# Editing a minibinder against a bacterial phosphatase-domain protein

The target is a bacterial protein containing a phosphotyrosine protein phosphatase I domain, and the sequence here may cover only that domain.

Target sequence: MNKIKILFACAENSFRSQIAEGVAKTFFSDYIDAYSAGSKPSGKIHPNAVKVLKEIGYDASKSNSKGFLDLDVQEFDYLITMGCGDVCPFYPAKEDVNWELPDIKNEPIEEIRELREDIKKRMCELLKKHFKEIIC

The binder is a helical miniprotein of 88 residues.

Starting sequence: MSEEMKEALENMDEAIEELEKEGEYEKAEKLKKLKELFIKLYEKHGREERFKKYVKLIKLLGDEYLRLGKPEKLLDLVESVVKLYENN

A model of the two together, with the target as the first chain:
Amino acid sequence: MNKIKILFACAENSFRSQIAEGVAKTFFSDYIDAYSAGSKPSGKIHPNAVKVLKEIGYDASKSNSKGFLDLDVQEFDYLITMGCGDVCPFYPAKEDVNWELPDIKNEPIEEIRELREDIKKRMCELLKKHFKEIIC
Amino acid sequence: MSEEMKEALENMDEAIEELEKEGEYEKAEKLKKLKELFIKLYEKHGREERFKKYVKLIKLLGDEYLRLGKPEKLLDLVESVVKLYENN
């Protein structure tokens, strides 16, 4: 009965990992128990992340950028990092995955929409490994 | 024993002491047992890069949890790491 627990992590938790959490909660809430955090949280979600999530019906306007200290400690199935160098966030999880997503919070909104859709596709492909009924 | 491992163990000892001062004796005993298990994991896995990252995380987040007066959060973090090496 067990949703897959996923921690989406980046440095600030203001853009990429927030989009990932919102996509998971919007489209895959039956399968994913989604969380996000940053190794150096900024405190605020980026306006463009709020905008592209609102377009899919997810209200992130009350969401805050969070650090690892702000998480209730639990057993994660996946730690998914958004792309990082040698100082990648690390947190206890059964499996580590790095998606290497571009940090494009200031690019034209259409590129950010494409990132949101890429995140959704990656999530679907991951879920296919665990749930036979999932069709991407 | 690496310096980061010594510091992680010191954080666990400090958390045990703080839990005892708070009257949380069951949690203190649990962390004592988890510390013993963590030492055994270090003997077996201490050269693995993934385990070294967990040691570093326990050191770094442990410093902050103790500064914030939240020793039970360090207990939970150590438990989550130990559980990853139990069977799966």

The site on the target includes Phe68 and Leu69 in a helix, the loop residues Leu71, Val73, Gln74, Glu75 and Phe90 through Ala93, and Asp96 in a strand. The binder meets it with helices 3 and 4.

All structures and binding effects here come from computation, with none measured in the laboratory. Each design is compared with its parent, the best design up to that point.

## Methionine in place of Leu84

In the starting design, Leu84 of binder helix 4 rests against the target's Pro92, Ala93 and Lys94. Methionine here is predicted to impair binding severely, and the model finds no reliable placement for the binder. A long, flexible chain may fill this spot less well than a branched one.

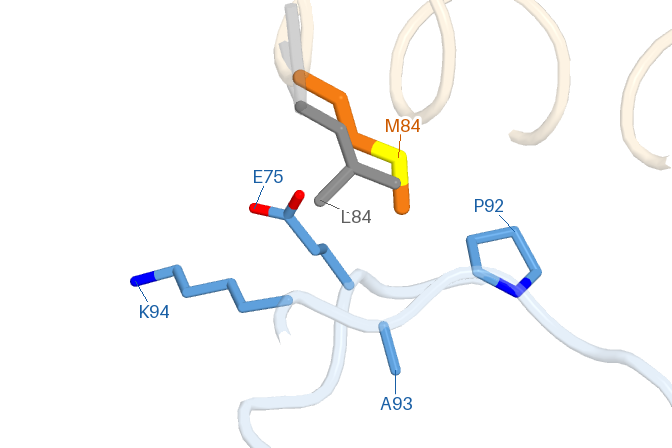
Methionine in place of Leu84 near target Glu75, Pro92, Ala93 and Lys94, with the old side chain gray, the new one orange and the target's residues blue. Dashes in these pictures mark polar contacts in a single prediction; the text goes by what most predictions agree on, which may be fewer bonds.

## Glutamine in place of Tyr54

Tyr54, on binder helix 3, lies against the target's Phe90 and Pro92 and hydrogen-bonds to the backbone of Ala93. With glutamine, the design ranks lower, and its position on the target is uncertain. Glutamine can form hydrogen bonds, but probably cannot replace a flat ring lying against phenylalanine and proline.

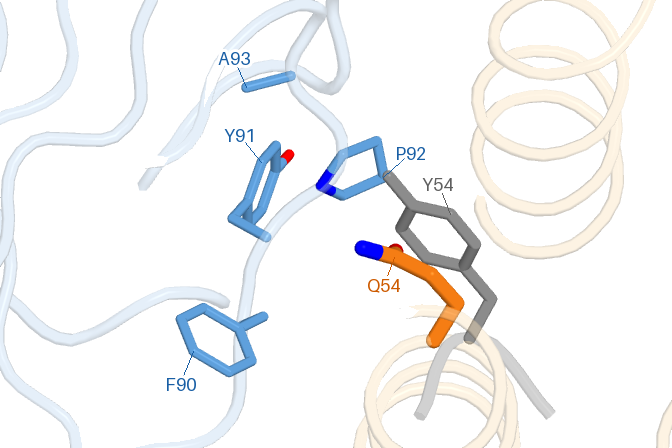
Glutamine in place of Tyr54, with target Phe90, Tyr91, Pro92 and Ala93.

## Isoleucine in place of Leu77

The binder's Leu77, in helix 4, touches target Pro92. Its isomer isoleucine leaves predicted binding about the same, so the parent stays. The new side chain meets the target's Val73 and Tyr91 instead, while binder Leu57 loses Tyr91. These hydrophobic contacts seem to trade evenly.

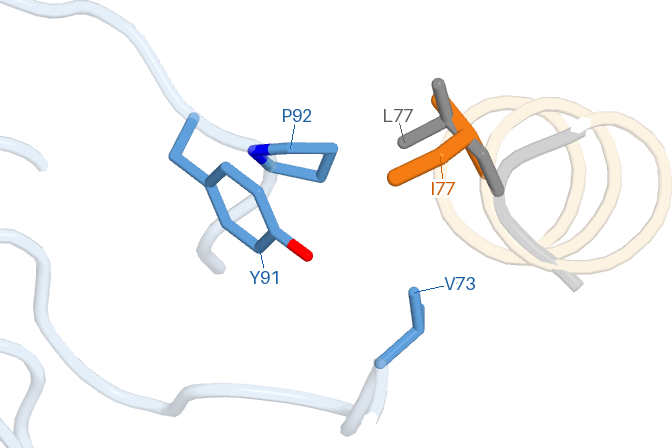
Isoleucine in place of Leu77, with target Val73, Tyr91 and Pro92.

## Isoleucine in place of Lys53, phenylalanine in place of Leu84

Binder Lys53, in helix 3, leans on target Phe90, and Leu84 on target Pro92, Ala93 and Lys94. Editing both makes the design far less likely to bind, by the model, and no dependable complex emerges. Isoleucine may lack lysine's reach, or phenylalanine may be too bulky; the effects cannot be separated.

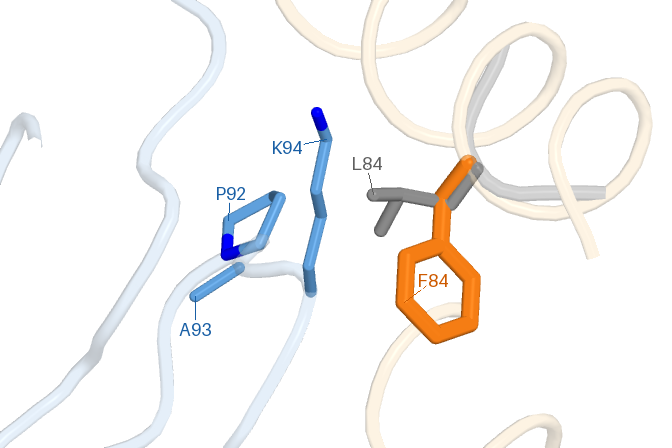
Phenylalanine in place of Leu84, laid onto the earlier design's pose, with target Pro92, Ala93 and Lys94.

## Leucine in place of Glu64

Glu64 of binder helix 3 sits against the target's Leu69. The leucine design ranks far lower and cannot be placed with confidence. Pairing two leucines looks chemically reasonable, and the contacts do not explain the loss.

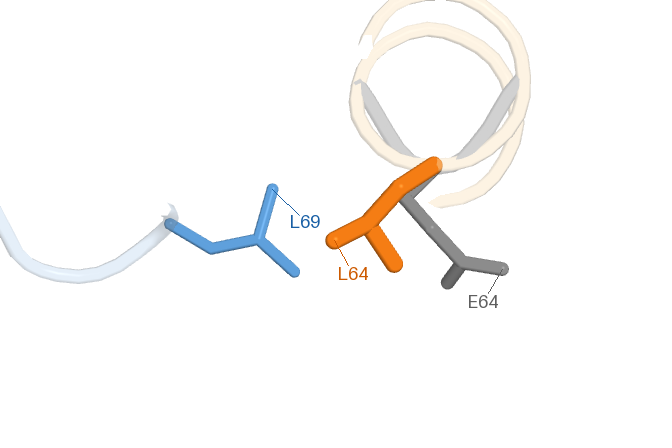
Leucine in place of Glu64, laid onto the earlier design's pose, with target Leu69.

## Valine in place of both Leu68 and Ser80

The binder's Leu68, in helix 3, only grazes target Leu69, and Ser80, in helix 4, only brushes target Val73, Gln74 and Pro92. Together the valines are predicted to improve binding, and this design becomes the parent.

Val68 now sits against target Leu69, and Val80 against Gln74, Glu75 and Pro92. Elsewhere, binder Arg50, Leu77 and Leu84 gain contact with target Phe90, Val73 and Glu75, respectively, while binder Glu64, Val81 and Lys83 lose their packing against Leu69, Pro92 and Glu75. Compact nonpolar side chains may seat the helices more snugly, though neither edit can be credited alone.

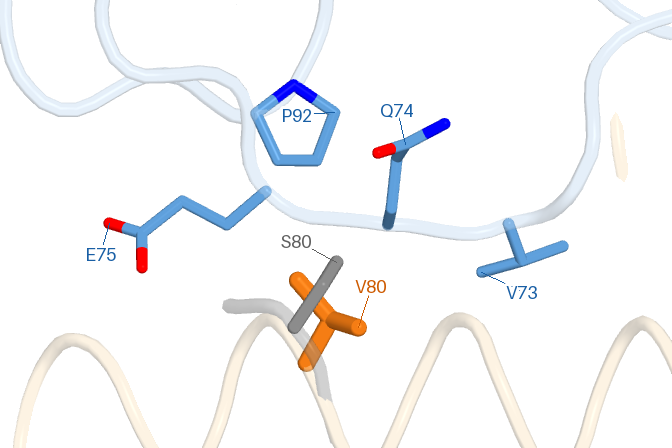
Valine in place of Ser80, with target Val73, Gln74, Glu75 and Pro92.

## Glutamate in place of Tyr65

Tyr65, in binder helix 3, covers target Leu69. Glutamate is predicted to impair binding greatly. It keeps no lasting contact with the target, and binder Val68 also comes away from Leu69. A smaller, charged side chain is probably a poor cover for this nonpolar surface.

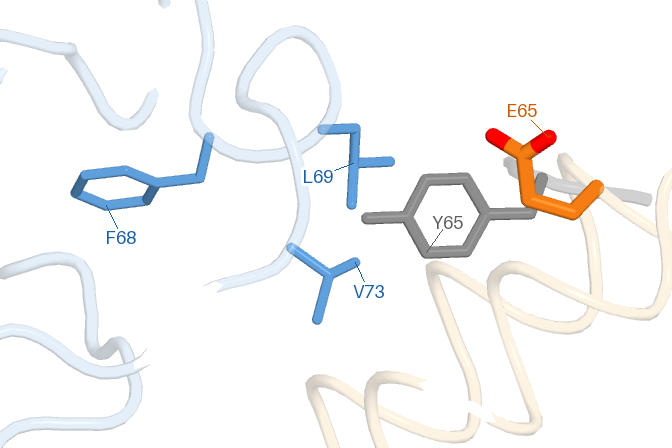
Glutamate in place of Tyr65, with target Phe68, Leu69 and Val73.

## Glutamine in place of Arg50

Arg50 of binder helix 3 lies against target Phe90, hydrogen-bonds to the Ala93 backbone and forms a salt bridge with Asp96. By the model, the glutamine design is less likely to bind. It still touches Phe90, but loses the backbone bond and makes only a hydrogen bond to Asp96. Arginine's length and positive charge both appear useful.

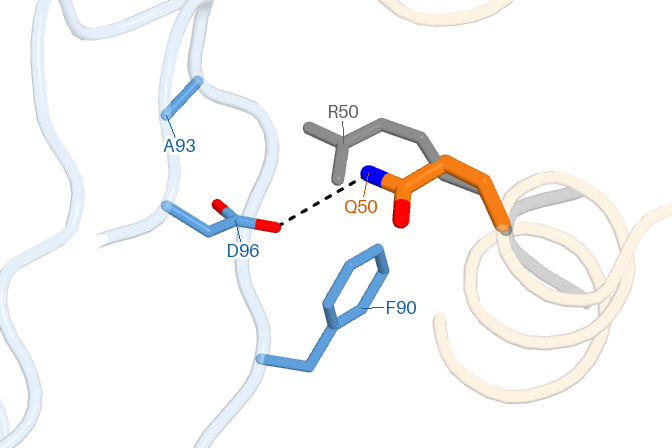
Glutamine in place of Arg50, with target Phe90, Ala93 and Asp96.

## Isoleucine in place of Asp76

Binder Asp76, in helix 4, touches target Val73. With isoleucine, the design ranks far lower. The Val73 contact persists, while binder Glu64 replaces Val68 against target Leu69. That swap hints at a shifted fit, but does not clearly account for so large a drop.

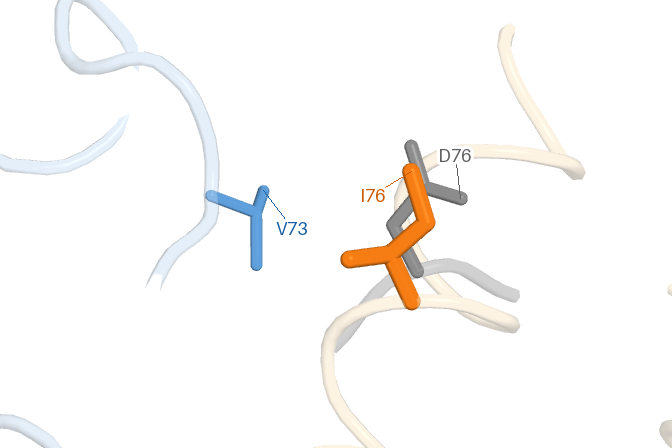
Isoleucine in place of Asp76, with target Val73.

## Alanine in place of Leu41

Leu41 lies in binder helix 2 and has no persistent contact with the target. Alanine is predicted to improve binding, and the edit is carried forward. It stays off the target too, so the contacts offer no explanation; an effect on the binder's own packing is possible.

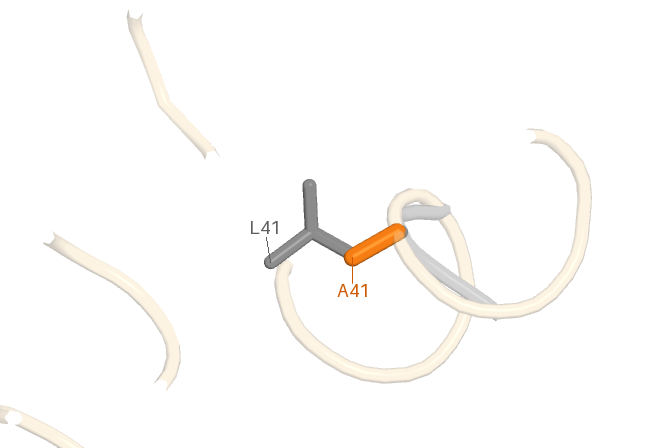
Alanine in place of Leu41, with no target residue near enough to be drawn.

## Leucine in place of Tyr54

In the current parent, binder Tyr54 rests on target Phe90 and Pro92. The leucine design ranks far lower, although it touches the same residues. Binder Val68 gives way to Glu64 at target Leu69, binder Leu84 gains Pro92, and binder Lys73 loses a hydrogen bond to the target's Leu71 backbone. Since glutamine also fares worse here, the ring's shape probably matters beyond polarity or hydrophobicity alone.

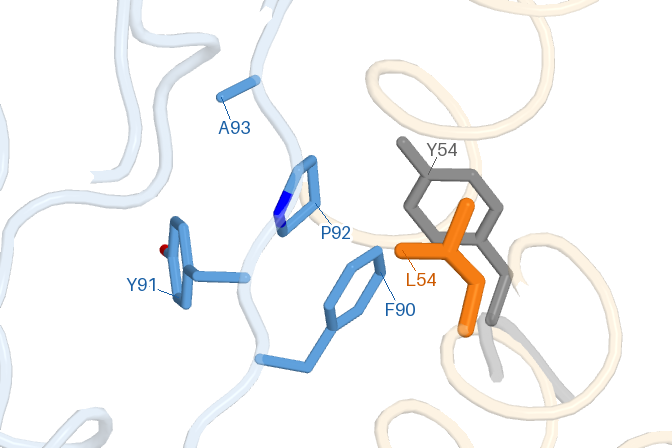
Leucine in place of Tyr54, with target Phe90, Tyr91, Pro92 and Ala93.

## Methionine in place of Arg50, threonine in place of Tyr65

Binder Arg50 engages target Phe90, Ala93 and Asp96, while Tyr65 covers target Leu69. This pair of edits is predicted to impair binding severely, leaving no trustworthy arrangement of the chains. Methionine cannot form a salt bridge and threonine offers little surface, so either or both could be responsible.

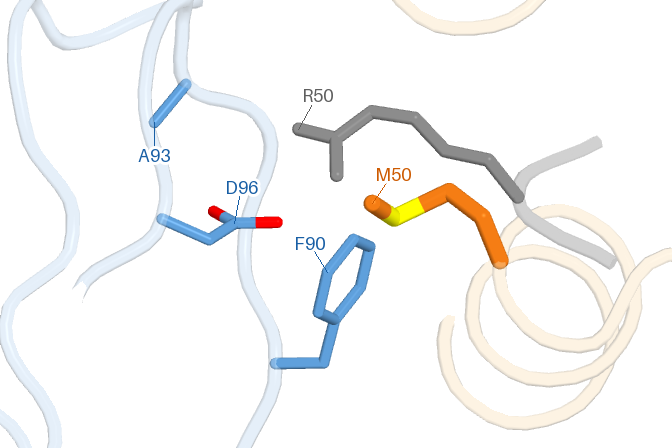
Methionine in place of Arg50, with target Phe90, Ala93 and Asp96.

## Arginine in place of Leu77

The binder's Leu77 now touches both Val73 and Pro92 of the target. Arginine makes the design far less likely to bind, by the model, which settles on no clear binding position. A long, charged side chain is probably hard to bury among these nonpolar groups.

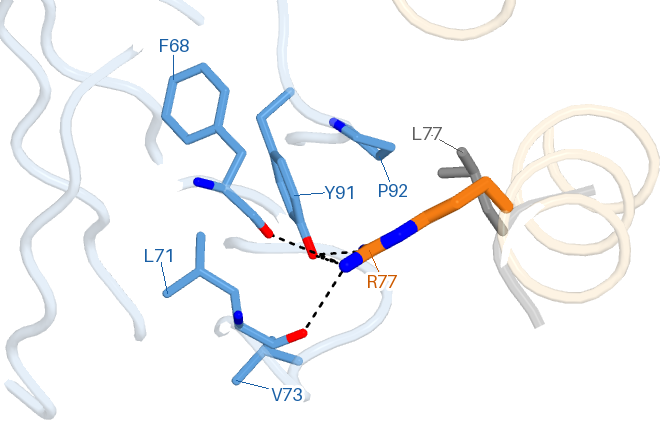
Arginine in place of Leu77, with target Phe68, Leu71, Val73, Tyr91 and Pro92.

## Valine in place of Lys53, methionine in place of Leu77

Binder Lys53 contacts target Phe90, and Leu77 contacts target Val73 and Pro92. The doubly edited design ranks far lower, with no reliable placement. Valine may be too short to reach Phe90, or methionine the wrong shape for its niche, but neither edit is tested alone.

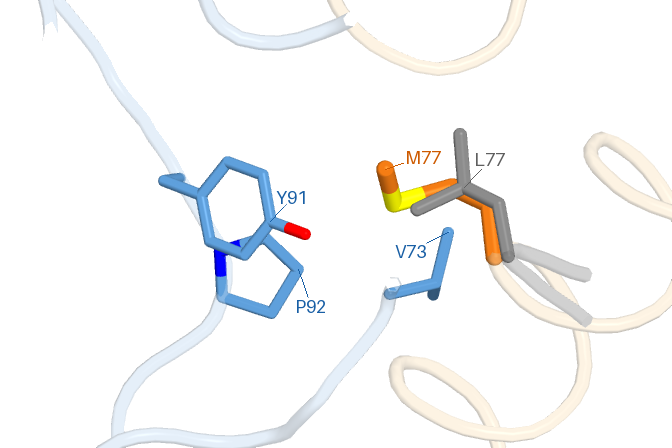
Methionine in place of Leu77, with target Val73, Tyr91 and Pro92.

## Serine in place of Leu77

This edit again replaces the binder leucine that meets target Val73 and Pro92. Serine is predicted to impair binding greatly, and the complex is poorly defined. Small and polar, it probably leaves a gap. Of the replacements tried here, only isoleucine holds level, suggesting a need for a branched hydrophobic side chain of leucine's size.

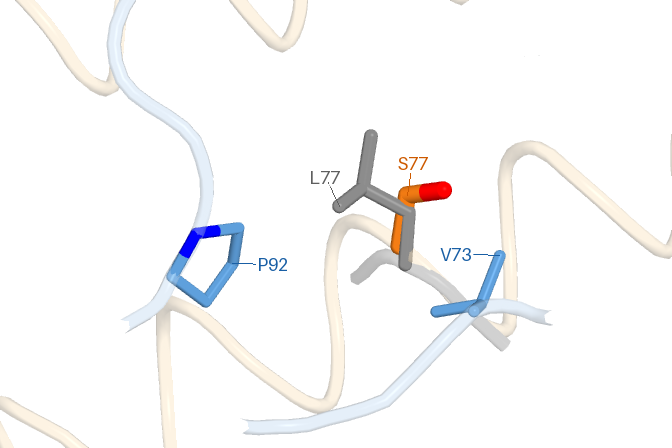
Serine in place of Leu77, with target Val73 and Pro92.

## Isoleucine in place of Leu84

In this parent, binder Leu84 lies against target Glu75. With isoleucine, the design ranks far higher and becomes the new parent. Glu75 remains its partner, so the contacts alone do not explain the gain. Branching nearer the backbone may give a closer fit. The methionine tried in the starting design likewise suggests sensitivity to shape here.

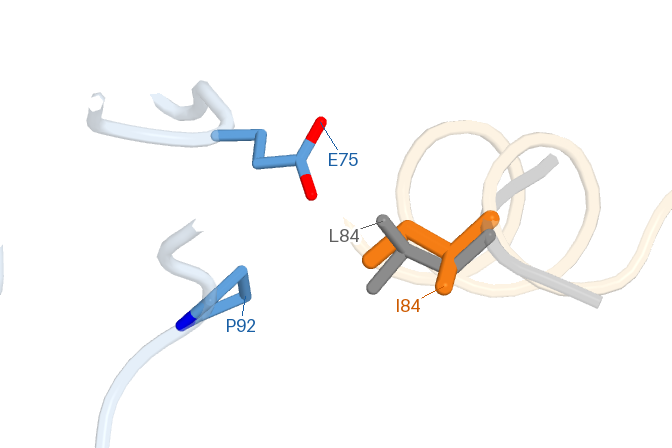
Isoleucine in place of Leu84, with target Glu75 and Pro92.

## Alanine in place of Leu57

Leu57, in binder helix 3, nestles against target Phe90, Tyr91 and Pro92. By the model, the alanine design is far less likely to bind. Alanine keeps Phe90 and Pro92 but loses Tyr91. Binder Arg50 leaves target Phe90, Ala93 and Asp96 for a salt bridge with Glu75, while binder Lys53 pairs with Asp96 and Tyr54 hydrogen-bonds to Glu75. Leucine's bulk probably holds the helix in position, and the new polar contacts do not compensate.

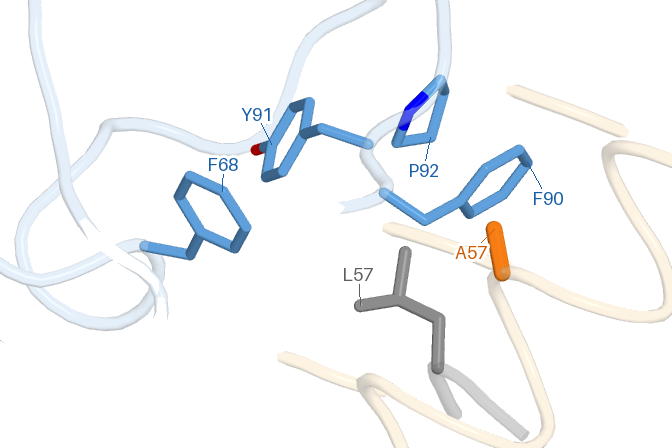
Alanine in place of Leu57, with target Phe68, Phe90, Tyr91 and Pro92.

## Leucine in place of both Glu64 and Lys73

Binder Glu64 now makes only glancing contact with target Leu69. Binder Lys73, in helix 4, touches target Val73 and hydrogen-bonds to the Leu71 backbone. The two leucines are predicted to impair binding severely. Leu64 meets Leu69 and Leu73 keeps Val73, but the hydrogen bond disappears and binder Val80 loses target Glu75. The missing bond may matter, though leucine at 64 alone ranks far lower in the starting design and could be enough.

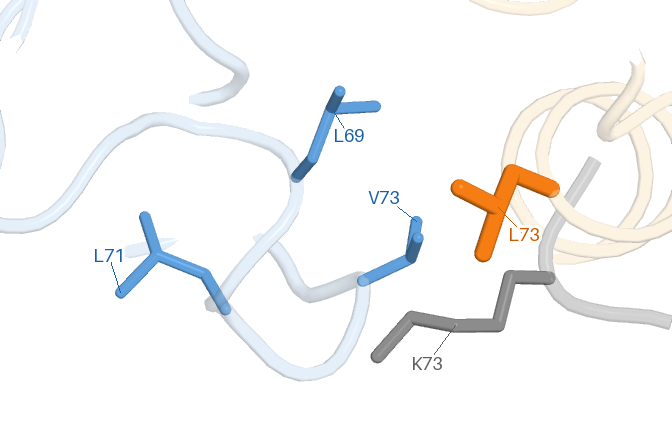
Leucine in place of Lys73, with target Leu69, Leu71 and Val73.

## The best design

The best design carries alanine in place of Leu41, valine in place of Leu68 and Ser80, and isoleucine in place of Leu84. It ranks far higher than the start, and its interface is predicted with confidence.

Final sequence: MSEEMKEALENMDEAIEELEKEGEYEKAEKLKKLKELFIKAYEKHGREERFKKYVKLIKLLGDEYLRVGKPEKLLDLVEVVVKIYENN

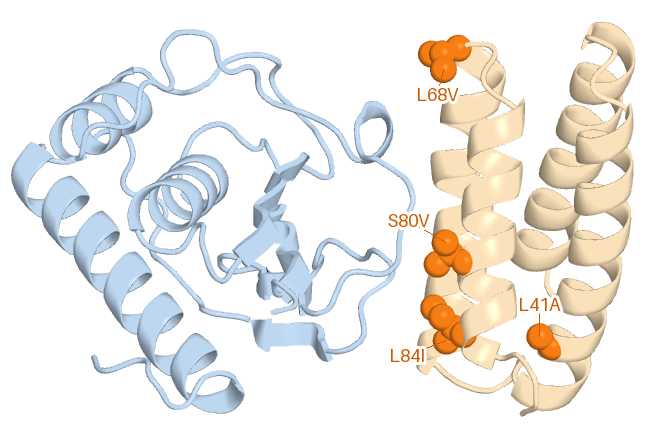
The whole final complex, with the target pale blue, the binder pale orange and side chains that differ from the start as orange spheres.

## What this target wants from a binder

The predictions favor well-fitted nonpolar side chains around the target's Phe90, Tyr91 and Pro92: tyrosine at binder position 54, leucine at 57, and leucine or isoleucine at 77, which also reaches target Val73. The target's Leu69 is covered by binder Leu61, Tyr65 and Val68, with Leu61 present throughout but never varied. Near target Glu75, the favored residues are isoleucine at 84 and valine at 80, the latter tested only alongside Val68. Away from the interface, alanine is favored at 41.

Polar binder residues complete the modelled interface. Arg50 supplies the reach and charge for the target's Ala93 backbone and Asp96. Lys53 lies on target Phe90, and Lys73 bonds to the Leu71 backbone, although both lysines are edited only in combination.

The predictions argue against losing the tyrosine rings, shrinking Leu57, putting a charged or small polar residue at 77, or using methionine at 84. They also discourage adding hydrophobicity indiscriminately: designs with nonpolar replacements at binder positions 50, 53, 64, 73 or 76, alone or paired with another edit, all rank far lower than their parents.